# Mutations in a nanobody against a response regulator receiver domain

The starting design is a 124-residue nanobody that lies across helices and adjoining strands and loops of a response regulator receiver domain-containing protein from the Rhizobium/Agrobacterium group. All structures and binding effects here are computational predictions, with no input from experiment.

Target sequence: MKRPTILLLEDQPLVSWDVEEMLRDAGLGEAVMMASCRDAEAWLVDRSPDAAVLDIFLRDGECVEIAETLVRRNIPFVVHSAHSEPSDAHAVFLHGQWISKPADPTELLHAIRLCLLQAHCA

Starting nanobody sequence: QVQLQESGGGLVQAGGSLRLSCAASEHIFDIWAMGWFRQAPGKEREFVAAIDWDDGSTYYADSVKGRFTISRDNAKRTQYLQMSSLKPEDTAVYYCAAKILERDGDTGILKRYWGQGTQVTVSS

The two are predicted to dock like this:
Amino acid sequence: MKRPTILLLEDQPLVSWDVEEMLRDAGLGEAVMMASCRDAEAWLVDRSPDAAVLDIFLRDGECVEIAETLVRRNIPFVVHSAHSEPSDAHAVFLHGQWISKPADPTELLHAIRLCLLQAHCA
Amino acid sequence: QVQLQESGGGLVQAGGSLRLSCAASEHIFDIWAMGWFRQAPGKEREFVAAIDWDDGSTYYADSVKGRFTISRDNAKRTQYLQMSSLKPEDTAVYYCAAKILERDGDTGILKRYWGQGTQVTVSS
Repeated sequence: MKRPTILLLEDQPLVSWDVEEMLRDAGLGEAVMMASCRDAEAWLVDRSPDAAVLDIFLRDGECVEIAETLVRRNIPFVVHSAHSEPSDAHAVFLHGQWISKPADPTELLHAIRLCLLQAHCA
Repeated sequence: QVQLQESGGGLVQAGGSLRLSCAASEHIFDIWAMGWFRQAPGKEREFVAAIDWDDGSTYYADSVKGRFTISRDNAKRTQYLQMSSLKPEDTAVYYCAAKILERDGDTGILKRYWGQGTQVTVSS
């Protein structure tokens, strides 16, 4: 069976390692880790993940266009954010499942599993 | 081809100190972050400390705050963990970890690497 690809966008080292460890321990798929919107945009030109975990704010700005691309391609995603409420400028992220930082591992993994089930049924 | 070379582990009495070092291979240019994890027998690997390679920000597990200090030498591609006031509960294999930014065409992907581990044993 082909393992799912999960795109992870996170620029804080502690959070990045924490999420990667959660995915590894759960055996959910292969993580592709990125710390910038620009790198994620380049990767998405000719590749699609099965699911994504996004922080809204990366060091090179807000990843609105990444989320718009995922929505356009019907790729489900989790928003893993320190922010408690989205603003109007971030409305595209409402298409994802919101999990506050720091994540309860059970809640985060459940959200990712739901994304992967959704991708499978599409 | 990323290699992480750890040193500084050993046996020490409770209350003592040790300093761990970990150097990345000479050809590595884009270290994103480095850190330490540890694993005691029969337990899951746990985070100890990390350092952001760009701005030097440091992060610690609650269990080691105030006792351990992580630092870096960018020119030597080396991180250091100064461990003080050691307790028997600190006994574990300590693993160097690094996240390296690697290019695949125009895309930078963060790749995680582990060292071989170094044993730290704190006797009472």

Numbering is sequential along each chain, rather than by an antibody scheme. Binder residues A33, F37, A50, A97, K99 and R112 surround target W17, while CDR3 extends across target V32, M33 and M34 toward D39, W43 and R47. Each round mutates the baseline, the best design so far, and is compared with it.

## Round 1: D52L

D52L, in CDR2, is predicted to impair binding. The aspartate packs against target P13, but with leucine the complex cannot be modelled reliably. A nonpolar side chain may be ill suited to a site near target R59. The baseline stays.

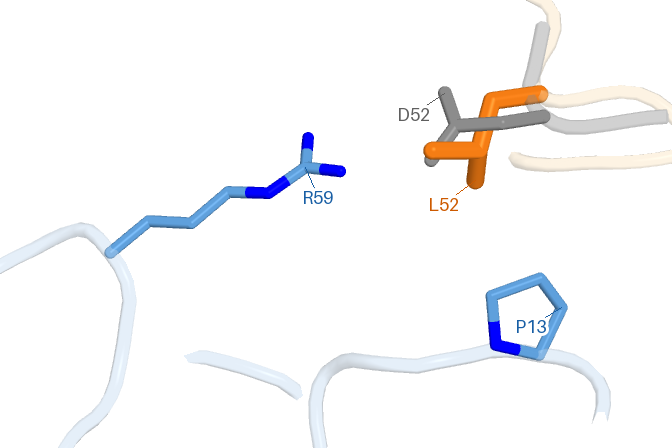
D52L beside target P13 and R59, with the old side chain in gray, the new one in orange and target residues in blue. Here and below, any dashes link polar atoms that lie close in one sampled model; a bond that most other predictions lack is treated as absent in the text.

## Round 2: G35T

G35T, in CDR1, gives a predicted loss and is discarded. The glycine only grazes target W17, and the threonine variant has no dependable binding arrangement. There may be little room for a side chain beside the tryptophan.

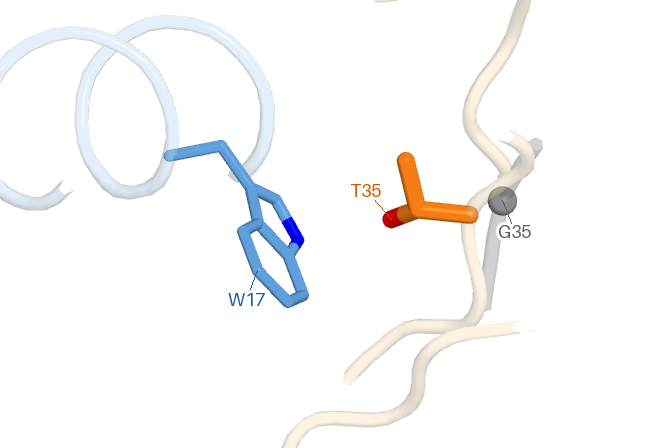
G35T beside target W17.

## Round 3: R112D

R112D, in CDR3, is predicted to improve binding and enters the baseline. The arginine packs on target W17 and E20 and forms salt bridges with E20 and E21, though it lies near the positive R24. Aspartate gives these up and brings a like charge close to E20, so local electrostatics do not readily explain the gain.

The shorter side chain may let the loop settle better. Binder K99, I109 and L110 gain packing on target S16, M34 and A35, respectively, although binder T107 stops packing on D39.

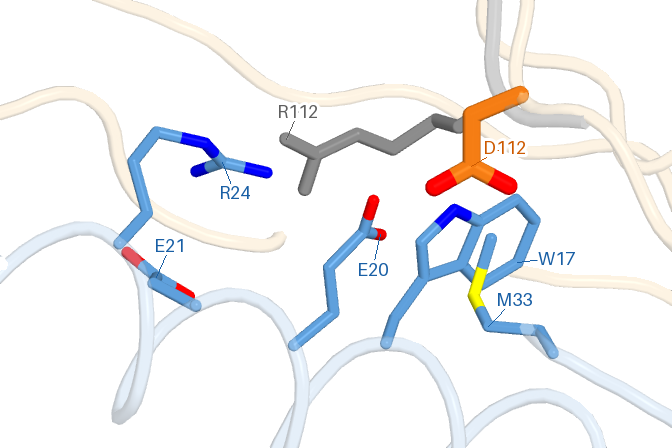
R112D with target W17, E20, E21, R24 and M33.

## Round 4: R103K

R103K, in CDR3, leaves predicted binding essentially unchanged and is not kept. The arginine's salt bridge with target D39 disappears, and lysine makes no lasting contact, while binder Y59 gains packing on target P13. The bridge appears dispensable.

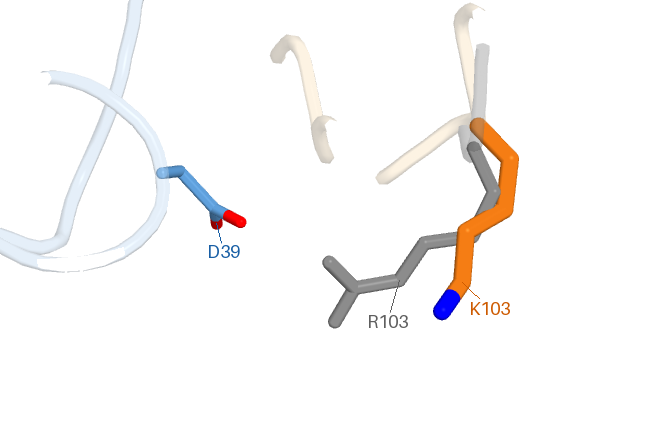
R103K near target D39.

## Round 5: K99M and D112V

Together, the CDR3 mutations K99M and D112V have little effect on predicted binding. Methionine keeps the lysine's packing on target S16 and W17 and adds P13, but loses the hydrogen bond to S16 and the salt bridge with E20. Valine removes the like charge near E20 and packs on W17. Gains and losses may cancel, and neither mutation is retained.

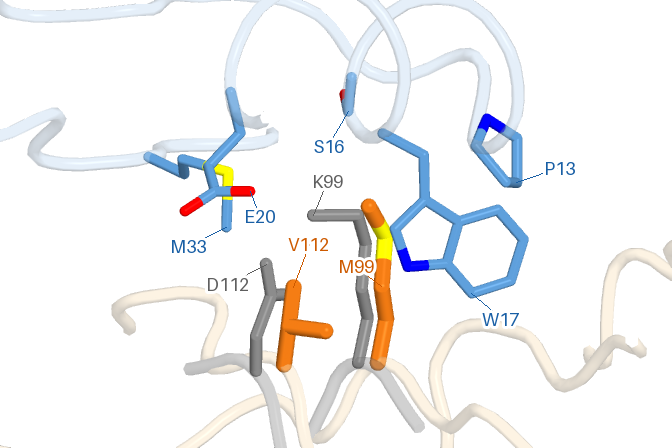
K99M and D112V with target P13, S16, W17, E20 and M33.

## Round 6: D112H

The D112H variant is a poorer predicted binder and is dropped. In place of the aspartate's like-charge pairing, histidine hydrogen-bonds to target W17 and E20 and packs on W17. Binder W32 and Y59 also gain packing, but K99 loses its hydrogen bond to target S16 and I109 leaves M34. The ring may make its contacts at the expense of the rest of CDR3.

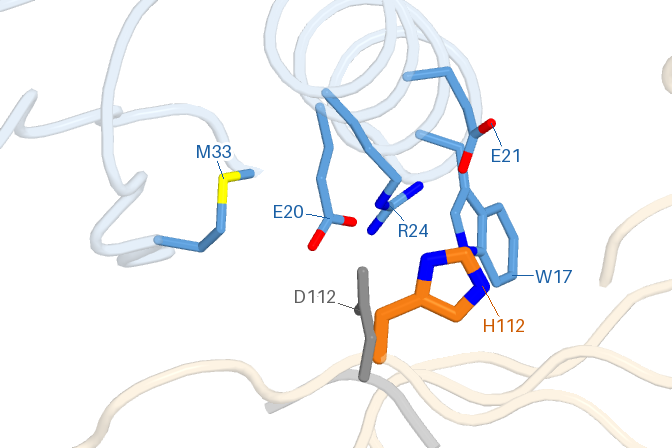
D112H with target W17, E20, E21, R24 and M33.

## Round 7: G35D

G35D is predicted to diminish binding, so glycine stays. Aspartate turns a marginal contact with target W17 into packing and a hydrogen bond. Binder W32 and Y59 gain packing, but K99 loses its bond to target S16, and I109 and L110 come away from M34 and A35. As with threonine, added bulk may crowd the space around W17.

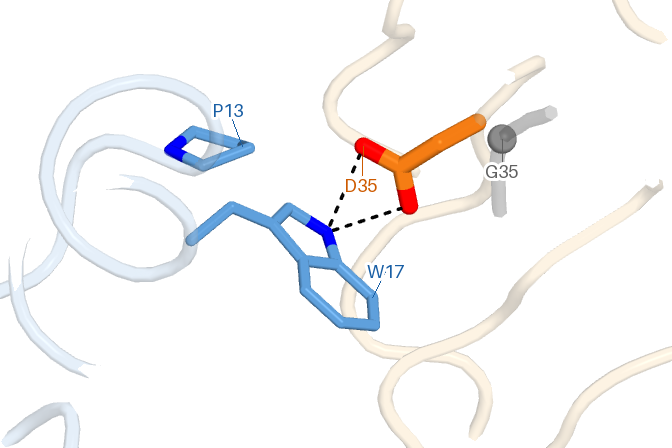
G35D with target P13 and W17.

## Round 8: T107S

A predicted gain follows T107S, in CDR3, which joins the baseline. Threonine packs on target W43, whereas serine packs on both A42 and W43 and hydrogen-bonds to the D39 backbone. Losing the methyl group plausibly lets the hydroxyl nestle against this helix. Elsewhere, binder Y59 gains packing on target P13 and I109 loses it on M34.

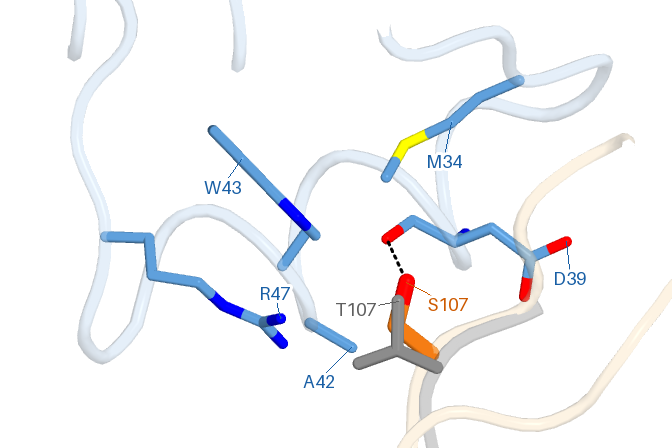
T107S with target M34, D39, A42, W43 and R47.

## Round 9: L110H and D112R

Combining L110H and D112R in CDR3 is predicted to impair binding, and both are rejected. Histidine preserves the leucine's backbone hydrogen bond and packing with target M33 and adds A35. Arginine replaces the like charge near E20 with packing on W17 and E20 and a salt bridge to E21, while binder K99 stops packing on target S16. The loss agrees with round 3, though the histidine's share is unknown.

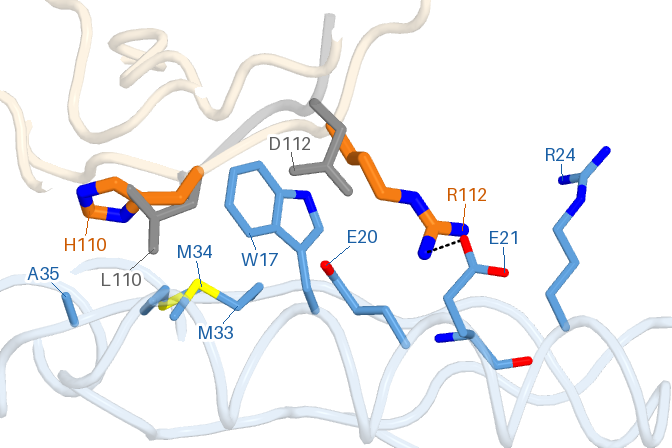
L110H and D112R with target W17, E20, E21, R24, M33, M34 and A35.

## Round 10: D106A

Predicted binding stays about level with D106A, in CDR3. The aspartate only brushes target D39 and A42, and alanine brushes A42 alone, suggesting a peripheral position. The baseline is unchanged.

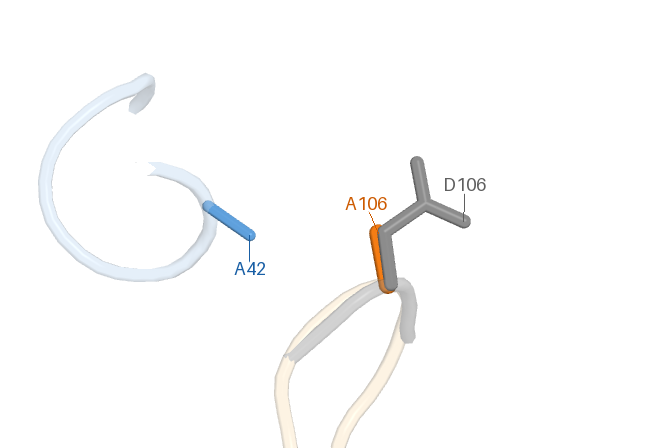
D106A near target A42.

## Round 11: S107T and D112Y

S107T with D112Y produces a large predicted loss, and neither is kept. In the baseline, the serine bonds to the target D39 backbone and packs on A42 and W43, and the aspartate lies near E20. The variant cannot be placed on the target with confidence. Earlier baselines accommodate T107, which casts suspicion on the bulky tyrosine, but it is not tested alone.

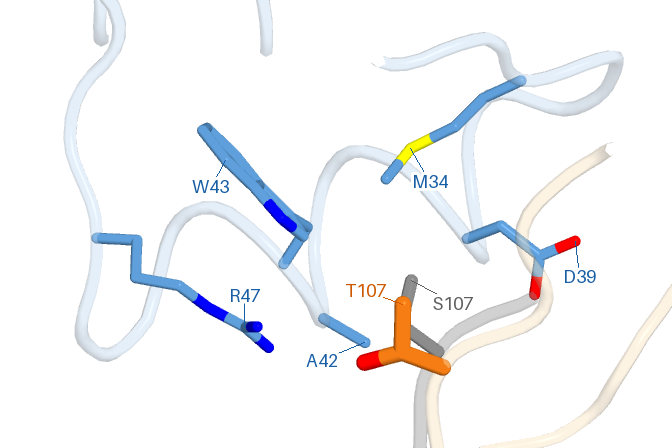
S107T with target M34, D39, A42, W43 and R47.

## Round 12: G108I

G108I, in CDR3, is neutral for predicted binding and is set aside. The glycine's backbone hydrogen bond to target D39 gives way to isoleucine packing on that residue. Binder D104 gains a backbone hydrogen bond to target R47, and I109 shifts from V32 to M34. The site seems to accept bulk without rewarding it.

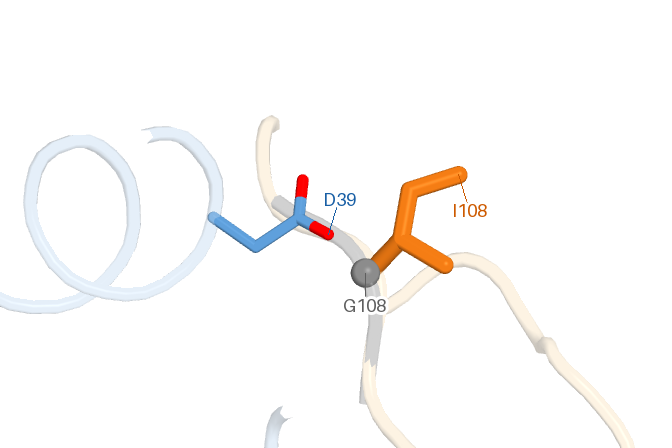
G108I beside target D39.

## Round 13: D52E and G108R

D52E and G108R together are predicted to boost binding, and both pass into the baseline. At this stage, binder D52 forms a salt bridge with target R59, which the longer glutamate keeps while also packing on P13. Arginine exchanges the glycine's backbone hydrogen bond to target D39 for packing and a salt bridge.

Binder D104 gains a backbone hydrogen bond to target R47 and I109 regains M34, while Y59 leaves P13 and K99 loses its bridge with E20. Both new side chains complement nearby target charges, but their contributions cannot be separated.

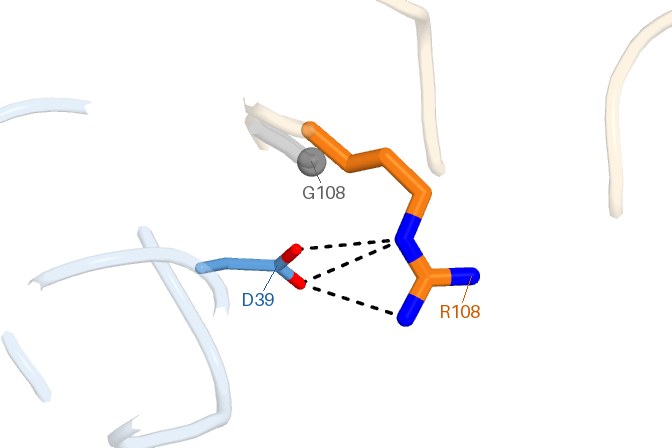
G108R beside target D39.

## Round 14: K99I

K99I makes a poorer predicted binder, so lysine is retained. Isoleucine keeps the packing on target W17 and adds P13, but neither packs on nor hydrogen-bonds to S16. Binder R108 also gains a backbone hydrogen bond to target D39 but comes near the like-charged R38. Losing S16 may matter, since the methionine in round 5 still packs there, although that variant also carries D112V.

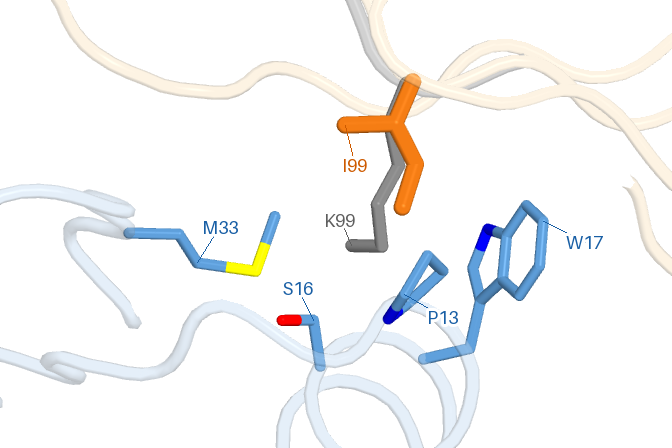
K99I with target P13, S16, W17 and M33.

## Round 15: E52T and K99T

The pair E52T and K99T is predicted to diminish binding sharply and is discarded. T52 still packs on target P13 but loses the salt bridge with R59, which binder D54 takes up. T99 trades the lysine's S16 contacts and W17 packing for a hydrogen bond to W17, and binder A97 loses its own W17 packing. Weaker enclosure of the tryptophan may contribute, but neither mutation can be singled out.

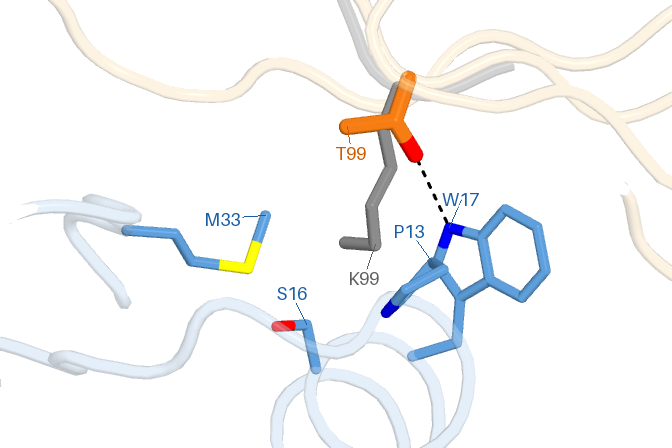
K99T with target P13, S16, W17 and M33.

## Round 16: A33L

A large predicted loss accompanies A33L, in CDR1, and alanine stays. The alanine packs on target P13, and leucine reaches both P13 and W17. Binder K99 loses its hydrogen bond to target S16 while regaining the E20 salt bridge, and Y59 returns to P13. Crowding near W17 is plausible, though the contacts alone do not explain the size of the loss.

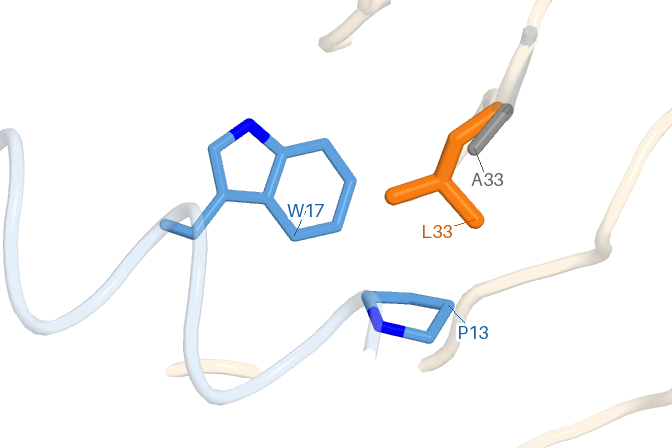
A33L with target P13 and W17.

## The final design

The best design is the round 13 baseline, carrying D52E, T107S, G108R and R112D. It is a far better predicted binder than the starting design, and its interface is modelled with confidence.

Final nanobody sequence: QVQLQESGGGLVQAGGSLRLSCAASEHIFDIWAMGWFRQAPGKEREFVAAIEWDDGSTYYADSVKGRFTISRDNAKRTQYLQMSSLKPEDTAVYYCAAKILERDGDSRILKDYWGQGTQVTVSS

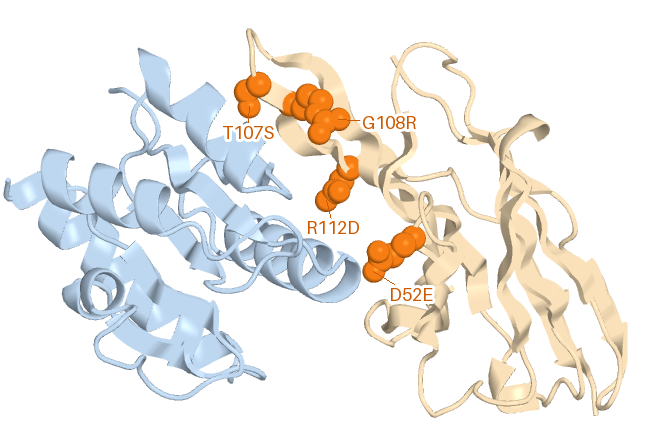
The final complex, with the target in pale blue, the binder in pale orange and side chains that differ from the start as orange spheres.

## What the target wants from a binder

Around target P13, S16 and W17, the predictions favor a close fit. Binder F37, A50 and A97 pack on W17, and W32 and A33 on P13. Positions 33 and 35 fare best as alanine and glycine, and position 99 suits a long side chain such as lysine that reaches S16.

Along CDR3, L110 pairs with the target M33 backbone, I109 packs on M34 and D104 engages W43 and R47. The predictions favor a small hydroxyl side chain at 107, against A42 and W43. They also favor the combination of glutamate at 52, facing target R59, and arginine at 108, facing D39. The side chains at 103 and 106 appear less important.

The changes to avoid, according to these predictions, are added bulk at 33 or 35, leucine at 52 and β-branched residues at 99. Large side chains at 112 also fare poorly, with aspartate preferred to arginine or histidine despite the nearby target E20. A new contact can cost more than it brings if it disturbs the fit of neighboring residues.